Q: The target is a YbjN domain-containing protein: MSNQYTAIELKETLLDQGYREVYIFNEDLVVVKAYGRTYLLGLYPDGDIQILYMLKENSPFSLSKINELNSDYRNASFFTGKDDENTLIVQFTITGLGEKLTPRKVVEGLERADAILRSVDFDDLLD

The starting design is a 63-residue minibinder: QVFNPYNPKGFKKQLKEMLAELEKKAKNGEATEEILERIQALRDVLSIMLGPDELEEFEKALK

In silico complex, binder last:
Amino acid sequence: MSNQYTAIELKETLLDQGYREVYIFNEDLVVVKAYGRTYLLGLYPDGDIQILYMLKENSPFSLSKINELNSDYRNASFFTGKDDENTLIVQFTITGLGEKLTPRKVVEGLERADAILRSVDFDDLLD
Amino acid sequence: QVFNPYNPKGFKKQLKEMLAELEKKAKNGEATEEILERIQALRDVLSIMLGPDELEEFEKALK
């Protein structure tokens, strides 16, 4: 059967795991407010769940500092948007490697995203 | 379709259009719990992408 969560299934899973602010954006996207941040959870056909965090600043981010930062984390990618150097995007992907993600793996992915984001000095990444 | 993180300007435009549509539905008496929930989620995301000042100005323009 499909490894992909539905948006309803993901929301029910997260509420069952103790998250309190979980909102369905559309059939492929769930918003989770947790740990003082707003996360976007994207549902992919292969069952992977992408966790996305976005931060907008009043000045551009340094691509060289972002590149250096990327070498420090196995499970996160840091980049700016196309033609929008004032927006930092942080992407975490939870992969089941051919299996449906368990609720525990989804929660662990969110906890790792929070831990990584707490370790980054975002002001230092500005030009 | 899942959003394209490499094009935040295009995604931002899509989100603004969705907010305008949902706010219009809510004004026209279609303020179901689901629509209000989506409006809140959309505002939270746009607050991050636009900043609070730009979001406030966009929402004023919807009135």

Where does it sit?

A: Its opening loop and first two helices lie across the target's β-strands, where Tyr23, Phe25, Val31, Leu40, Leu52, Met54 and Phe79 form a largely hydrophobic surface. Charged target residues border it, including Lys11, Lys33, Lys56 and a loop carrying Lys82, Asp83 and Asp84. All structures and binding changes here are computed predictions, not measurements.

Q: The binder's Glu37, in helix 2, forms a salt bridge with target Lys11 and rests against Tyr23, while its Leu50 only grazes target Lys56. What happens to binding with E37S and L50M?

A: Predicted binding stays about the same, so the starting design remains the current lead. Ser37 keeps the tyrosine contact without the salt bridge, and Met50 finds no lasting partner. The bridge seems dispensable, at least in this pairing.

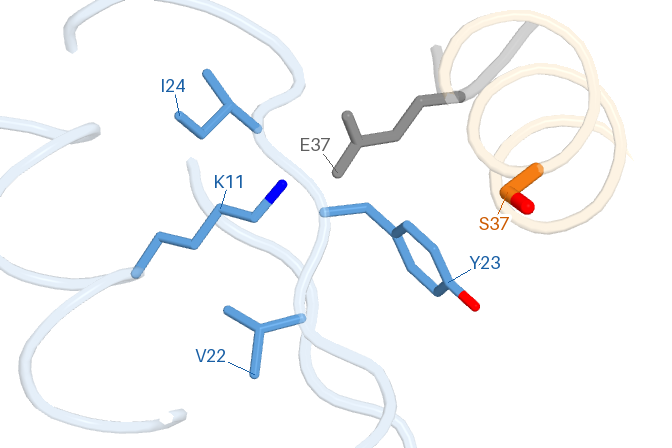
E37S beside target Lys11 and Tyr23, with the old side chain gray, the new one orange and target residues blue. Throughout, dashed lines are the polar contacts of just the one model drawn; the text counts only contacts that most of the models share.

Q: Binder Leu42, also in helix 2, lies against target Phe25. Does L42M favour binding or disfavour it?

A: The prediction favours it, and this variant becomes the current lead. Met42 still meets Phe25, and binder Phe11 now reaches that ring, although binder Gln1, Val2 and Met18 lose contacts. Flexible, unbranched methionine may let the helices settle better around the ring.

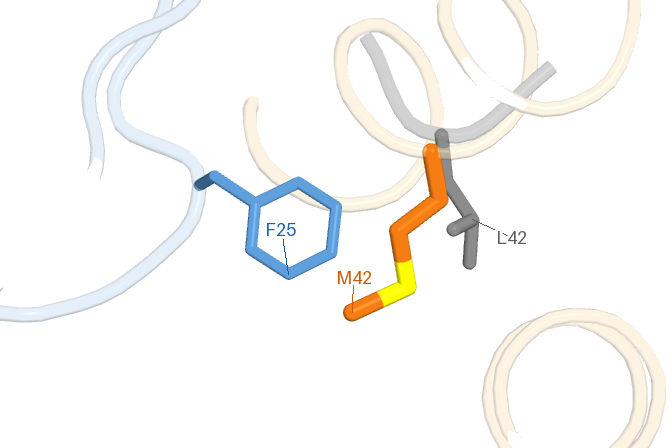
L42M beside target Phe25.

Q: Phe3, in the binder's opening loop, now touches target Phe25, and Ala41 in helix 2 touches target Phe25 and Val31. F3G with A41V: gain, loss, or wash?

A: A predicted loss. Gly3 has no steady partner, while Val41 touches target Tyr23 and Val31 but leaves Phe25. Either removing an aromatic ring or crowding the helix with a branched side chain could be responsible.

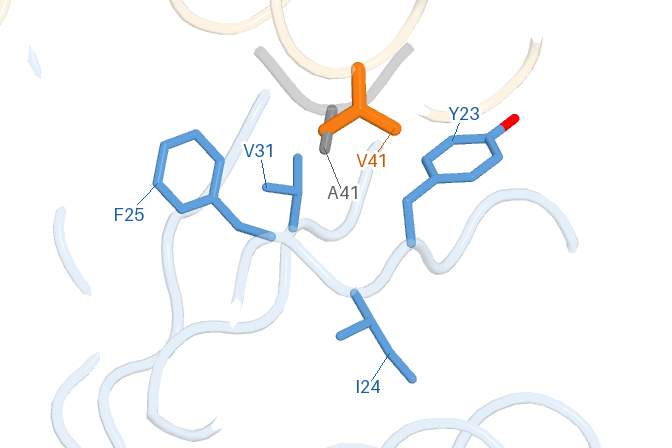
A41V among target Tyr23, Phe25 and Val31.

Q: Suppose A41V comes with E37A instead. Binder Glu37 currently contacts target Lys11, Tyr23 and Ile24, with a hydrogen bond to the Ile24 backbone. What happens?

A: Modelled binding decreases. Ala37 loses those contacts, and Val41 touches only target Tyr23. Both valine variants give up the contact between position 41 and target Phe25, which suggests a poor fit, though neither isolates it.

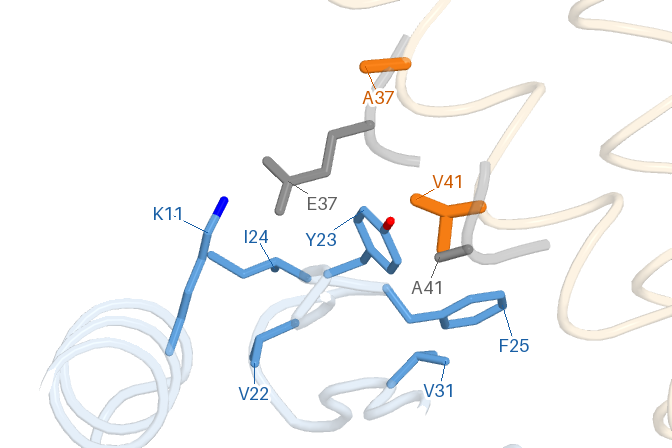
A41V and E37A near target Lys11, Tyr23, Ile24, Phe25 and Val31.

Q: Binder Arg38 hydrogen-bonds to the backbone of target Phe25, the residue that binder Met42 leans on. Do R38L and M42L favour binding or disfavour it?

A: They strongly disfavour it in the prediction, which no longer places the binder reliably. Leu42 merely restores the starting residue, so suspicion falls on Leu38, whose side chain cannot donate a hydrogen bond. Both may contribute.

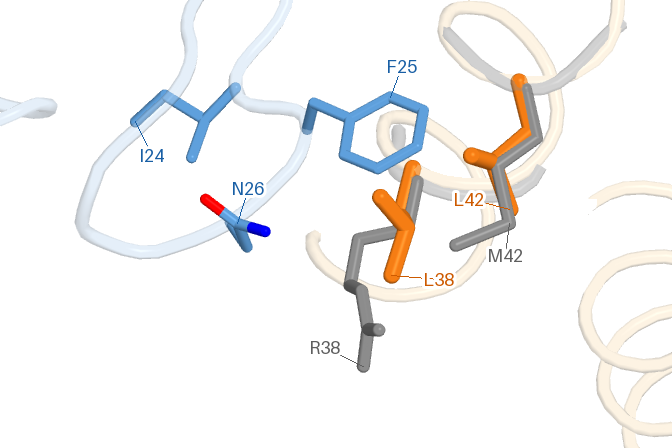
R38L and M42L, laid onto the earlier design's pose, near target Ile24, Phe25 and Asn26.

Q: Met49, late in the binder's helix 2, contacts target Met54. Is M49K a gain, a loss, or a wash?

A: A large predicted loss, with no dependable binding arrangement. The likely trouble is a positive charge placed beside hydrophobic Met54 and near the target's Lys56.

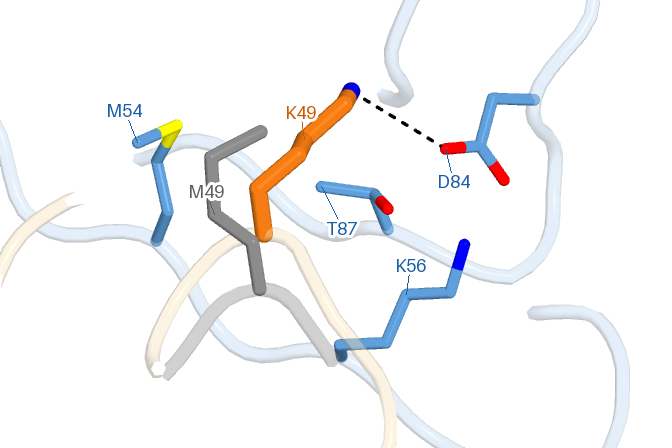
M49K near target Met54 and Lys56.

Q: Leu15, in the binder's helix 1, rests on target Phe25. What does L15Q do to binding?

A: Binding is expected to decrease. Gln15 still touches Phe25, so the contacts alone don't explain it. Perhaps a long side chain ending in a polar amide suits the ring poorly.

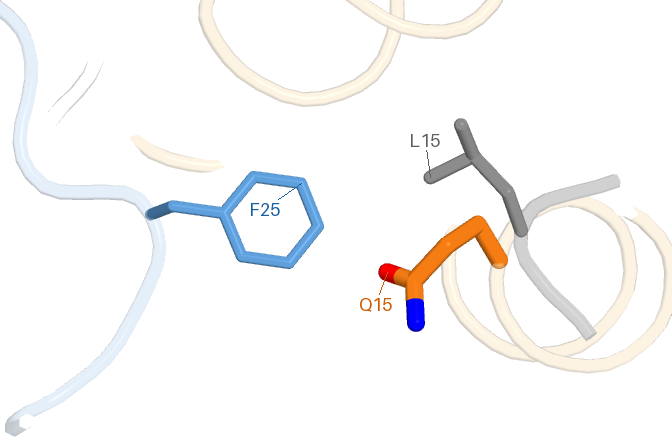
L15Q beside target Phe25.

Q: Take L15R at that spot, together with I48V in helix 2, where binder Ile48 touches target Thr38 and Met54. Favourable or unfavourable?

A: Strongly unfavourable, as modelled. Arg15 leaves target Phe25, Val48 keeps only Thr38, and binder Pro8 and Lys9 lose contacts around the target's Asp83 loop. A long, charged residue and a shortened hydrophobic one could each loosen the packing.

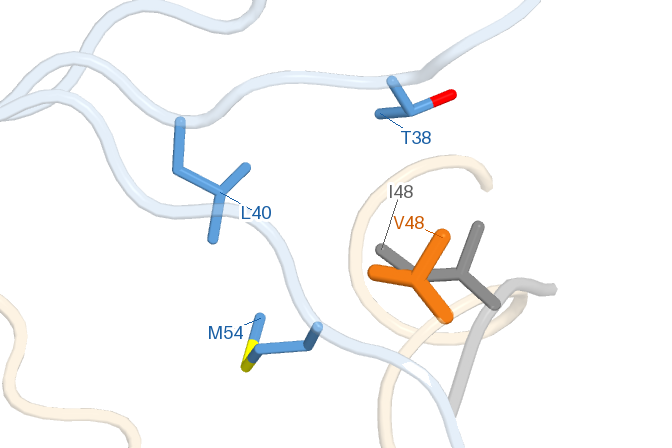
I48V near target Thr38, Leu40 and Met54.

Q: Binder Lys16, in helix 1, has no steady contact with the target. Quick check on K16L: gain, loss, or wash?

A: A predicted wash, so the current lead still carries only L42M. Leu16 doesn't engage the target either. Binder Lys12 no longer sits near the like-charged target Lys56, with no evident benefit.

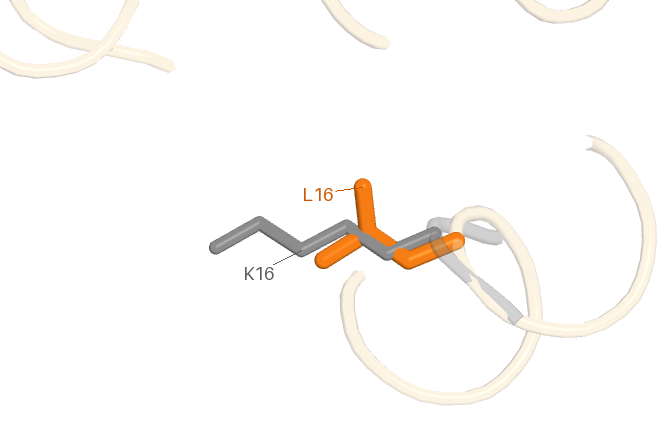
K16L, with no target residue close enough to draw.

Q: Tyr6, in the binder's loop, nestles against target Leu52, Phe79 and Ile89, hydrogen-bonds to Gln50 and Gln91, and pairs backbones with Lys82. What happens with Y6I plus A41G, at the alanine facing target Phe25 and Val31?

A: Computed binding decreases sharply, and the binder's placement becomes uncertain. Isoleucine lacks tyrosine's ring and hydroxyl, while glycine removes a packing methyl group and tends to destabilise helices. Their effects can't be separated here.

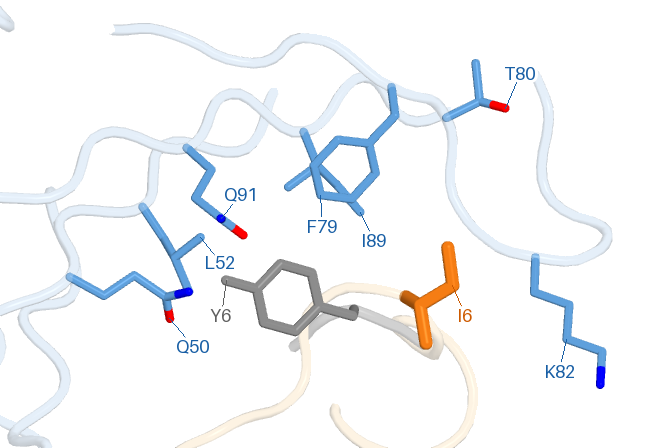
Y6I among target Gln50, Leu52, Phe79, Lys82 and Gln91.

Q: At those same two positions, do Y6F and A41R favour binding or disfavour it?

A: They are predicted to disfavour it heavily, again without a trustworthy pose. Phe6 keeps the ring but has no hydroxyl to offer the target's glutamines, and Arg41 brings bulk and charge to a hydrophobic contact. Either might account for it.

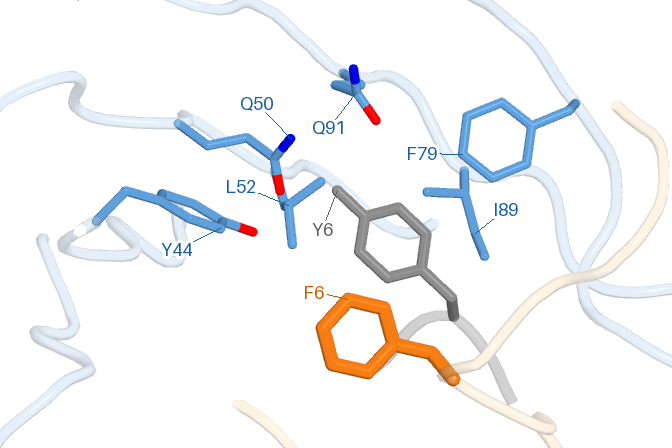
Y6F, laid onto the earlier design's pose, near target Gln50, Leu52, Phe79 and Gln91.

Q: And A41F alone, replacing that methyl group against target Phe25 and Val31: gain, loss, or wash?

A: A large computed loss, with no clear docking position. This time position 41 is isolated. The helix probably lies too close to the target's strands to admit a big side chain, even a hydrophobic one.

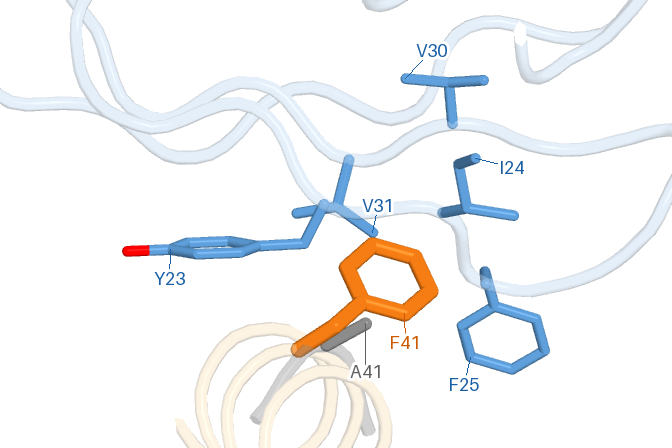
A41F, laid onto the earlier design's pose, among target Tyr23, Phe25 and Val31.

Q: Binder Glu37 pairs with target Lys11, touches Tyr23 and Ile24, and bonds to the Ile24 backbone. What happens with E37D?

A: Predicted binding increases, making this the current lead. Asp37 keeps the salt bridge, the hydrogen bond and the Tyr23 contact, though packing against Ile24 goes, as does binder Met49's contact with target Met54. No new contact explains the gain, but a shorter side chain may hold the same polar bonds with less freedom to lose.

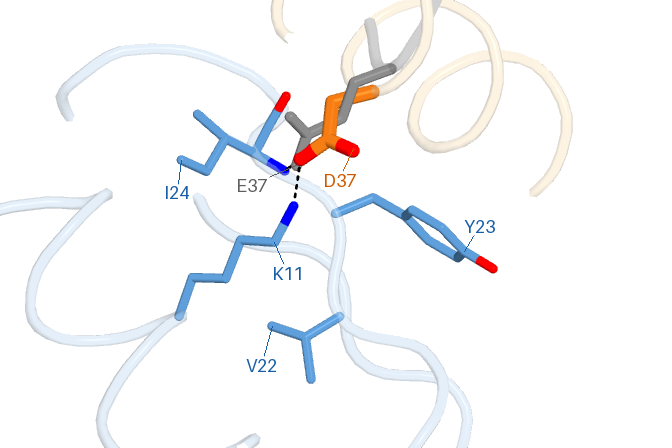
E37D near target Lys11, Tyr23 and Ile24.

Q: The binder's loop residue Asn7 just brushes target Lys82, and its Gly10, in helix 1, has no steady partner. Do N7K and G10A favour binding or disfavour it?

A: The prediction favours them, and both join the current lead. Lys7 lies against target Asp83, and the backbones of binder Lys9 and Ala10 hydrogen-bond to that aspartate. Lysine may complement the acidic loop while alanine steadies the start of the helix, but neither can take the credit alone.

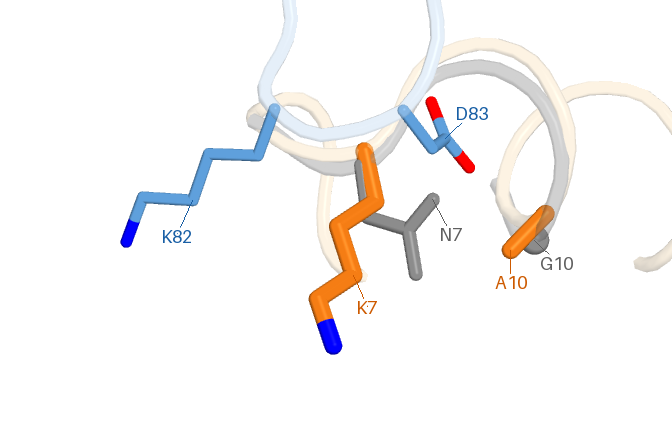
N7K and G10A beside target Lys82 and Asp83.

Q: Binder Leu15 still rests on target Phe25, while Ala61, in helix 3, makes no lasting target contact. L15T with A61S: gain, loss, or wash?

A: A modelled gain, and both are carried forward. Thr15 stays on Phe25, and Ser61 remains unengaged. Binder Pro5 now reaches target Leu40, and binder Phe11 reaches target Leu29. Compact threonine may allow a closer fit than glutamine or arginine does, though Ser61 could contribute indirectly.

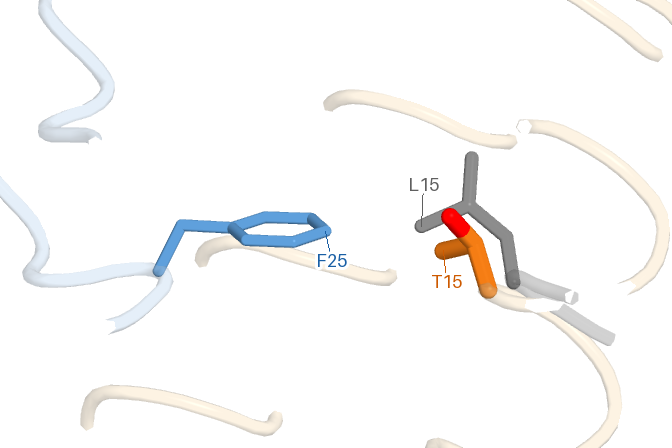
L15T beside target Phe25.

Q: Binder Pro52, in helix 3, also lacks a steady target contact. What happens with P52S?

A: Expected binding stays about level, and the current lead is unchanged. Ser52 gains no partner, which probably explains why it matters so little.

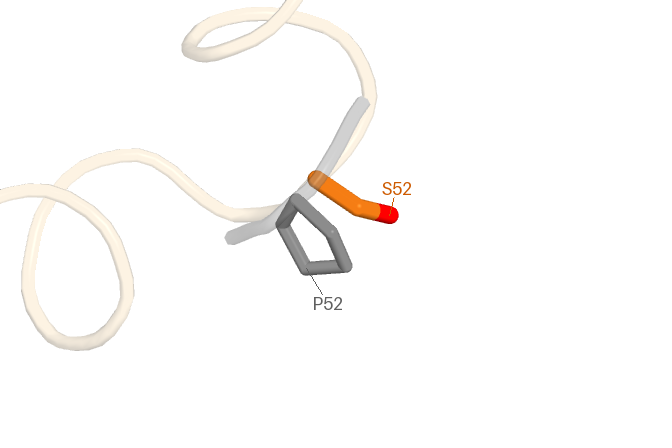
P52S, with no target residue close enough to draw.

Q: Which design comes out best overall?

A: The one carrying N7K, G10A, L15T, E37D, L42M and A61S. Its interface is confidently modelled, and it is predicted to bind far better than the start. Its sequence is: QVFNPYKPKAFKKQTKEMLAELEKKAKNGEATEEILDRIQAMRDVLSIMLGPDELEEFEKSLK

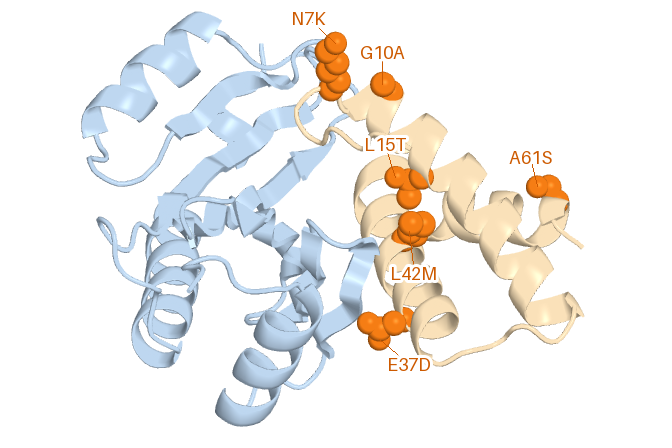
The whole final complex, with the target pale blue, the binder pale orange and side chains that differ from the start as orange spheres.

Q: So what does this target want from a binder?

A: The predictions favour close packing around target Phe25, supplied by the binder's Phe3, Phe11, Val45, a compact Thr15, a flexible Met42 and a small Ala41. Binder Ile48 extends that packing to target Met54.

They also favour polar anchors around this patch: a short acid at binder position 37 for target Lys11 and the Ile24 backbone, Arg38 for the target's Phe25 backbone, and Tyr6 for target Gln50 and Gln91. Binder Lys7 and the start of helix 1 engage target Asp83. The evidence for Phe3, Tyr6, Lys7, Ala10, Thr15, Arg38 and Ile48 comes from paired replacements, and that for Phe11 and Val45 from contacts alone.

The predictions argue against bulk at binder position 41, lysine at 49 and long polar side chains at 15, and they show little to gain from the replacements at 16 and 52, away from the interface.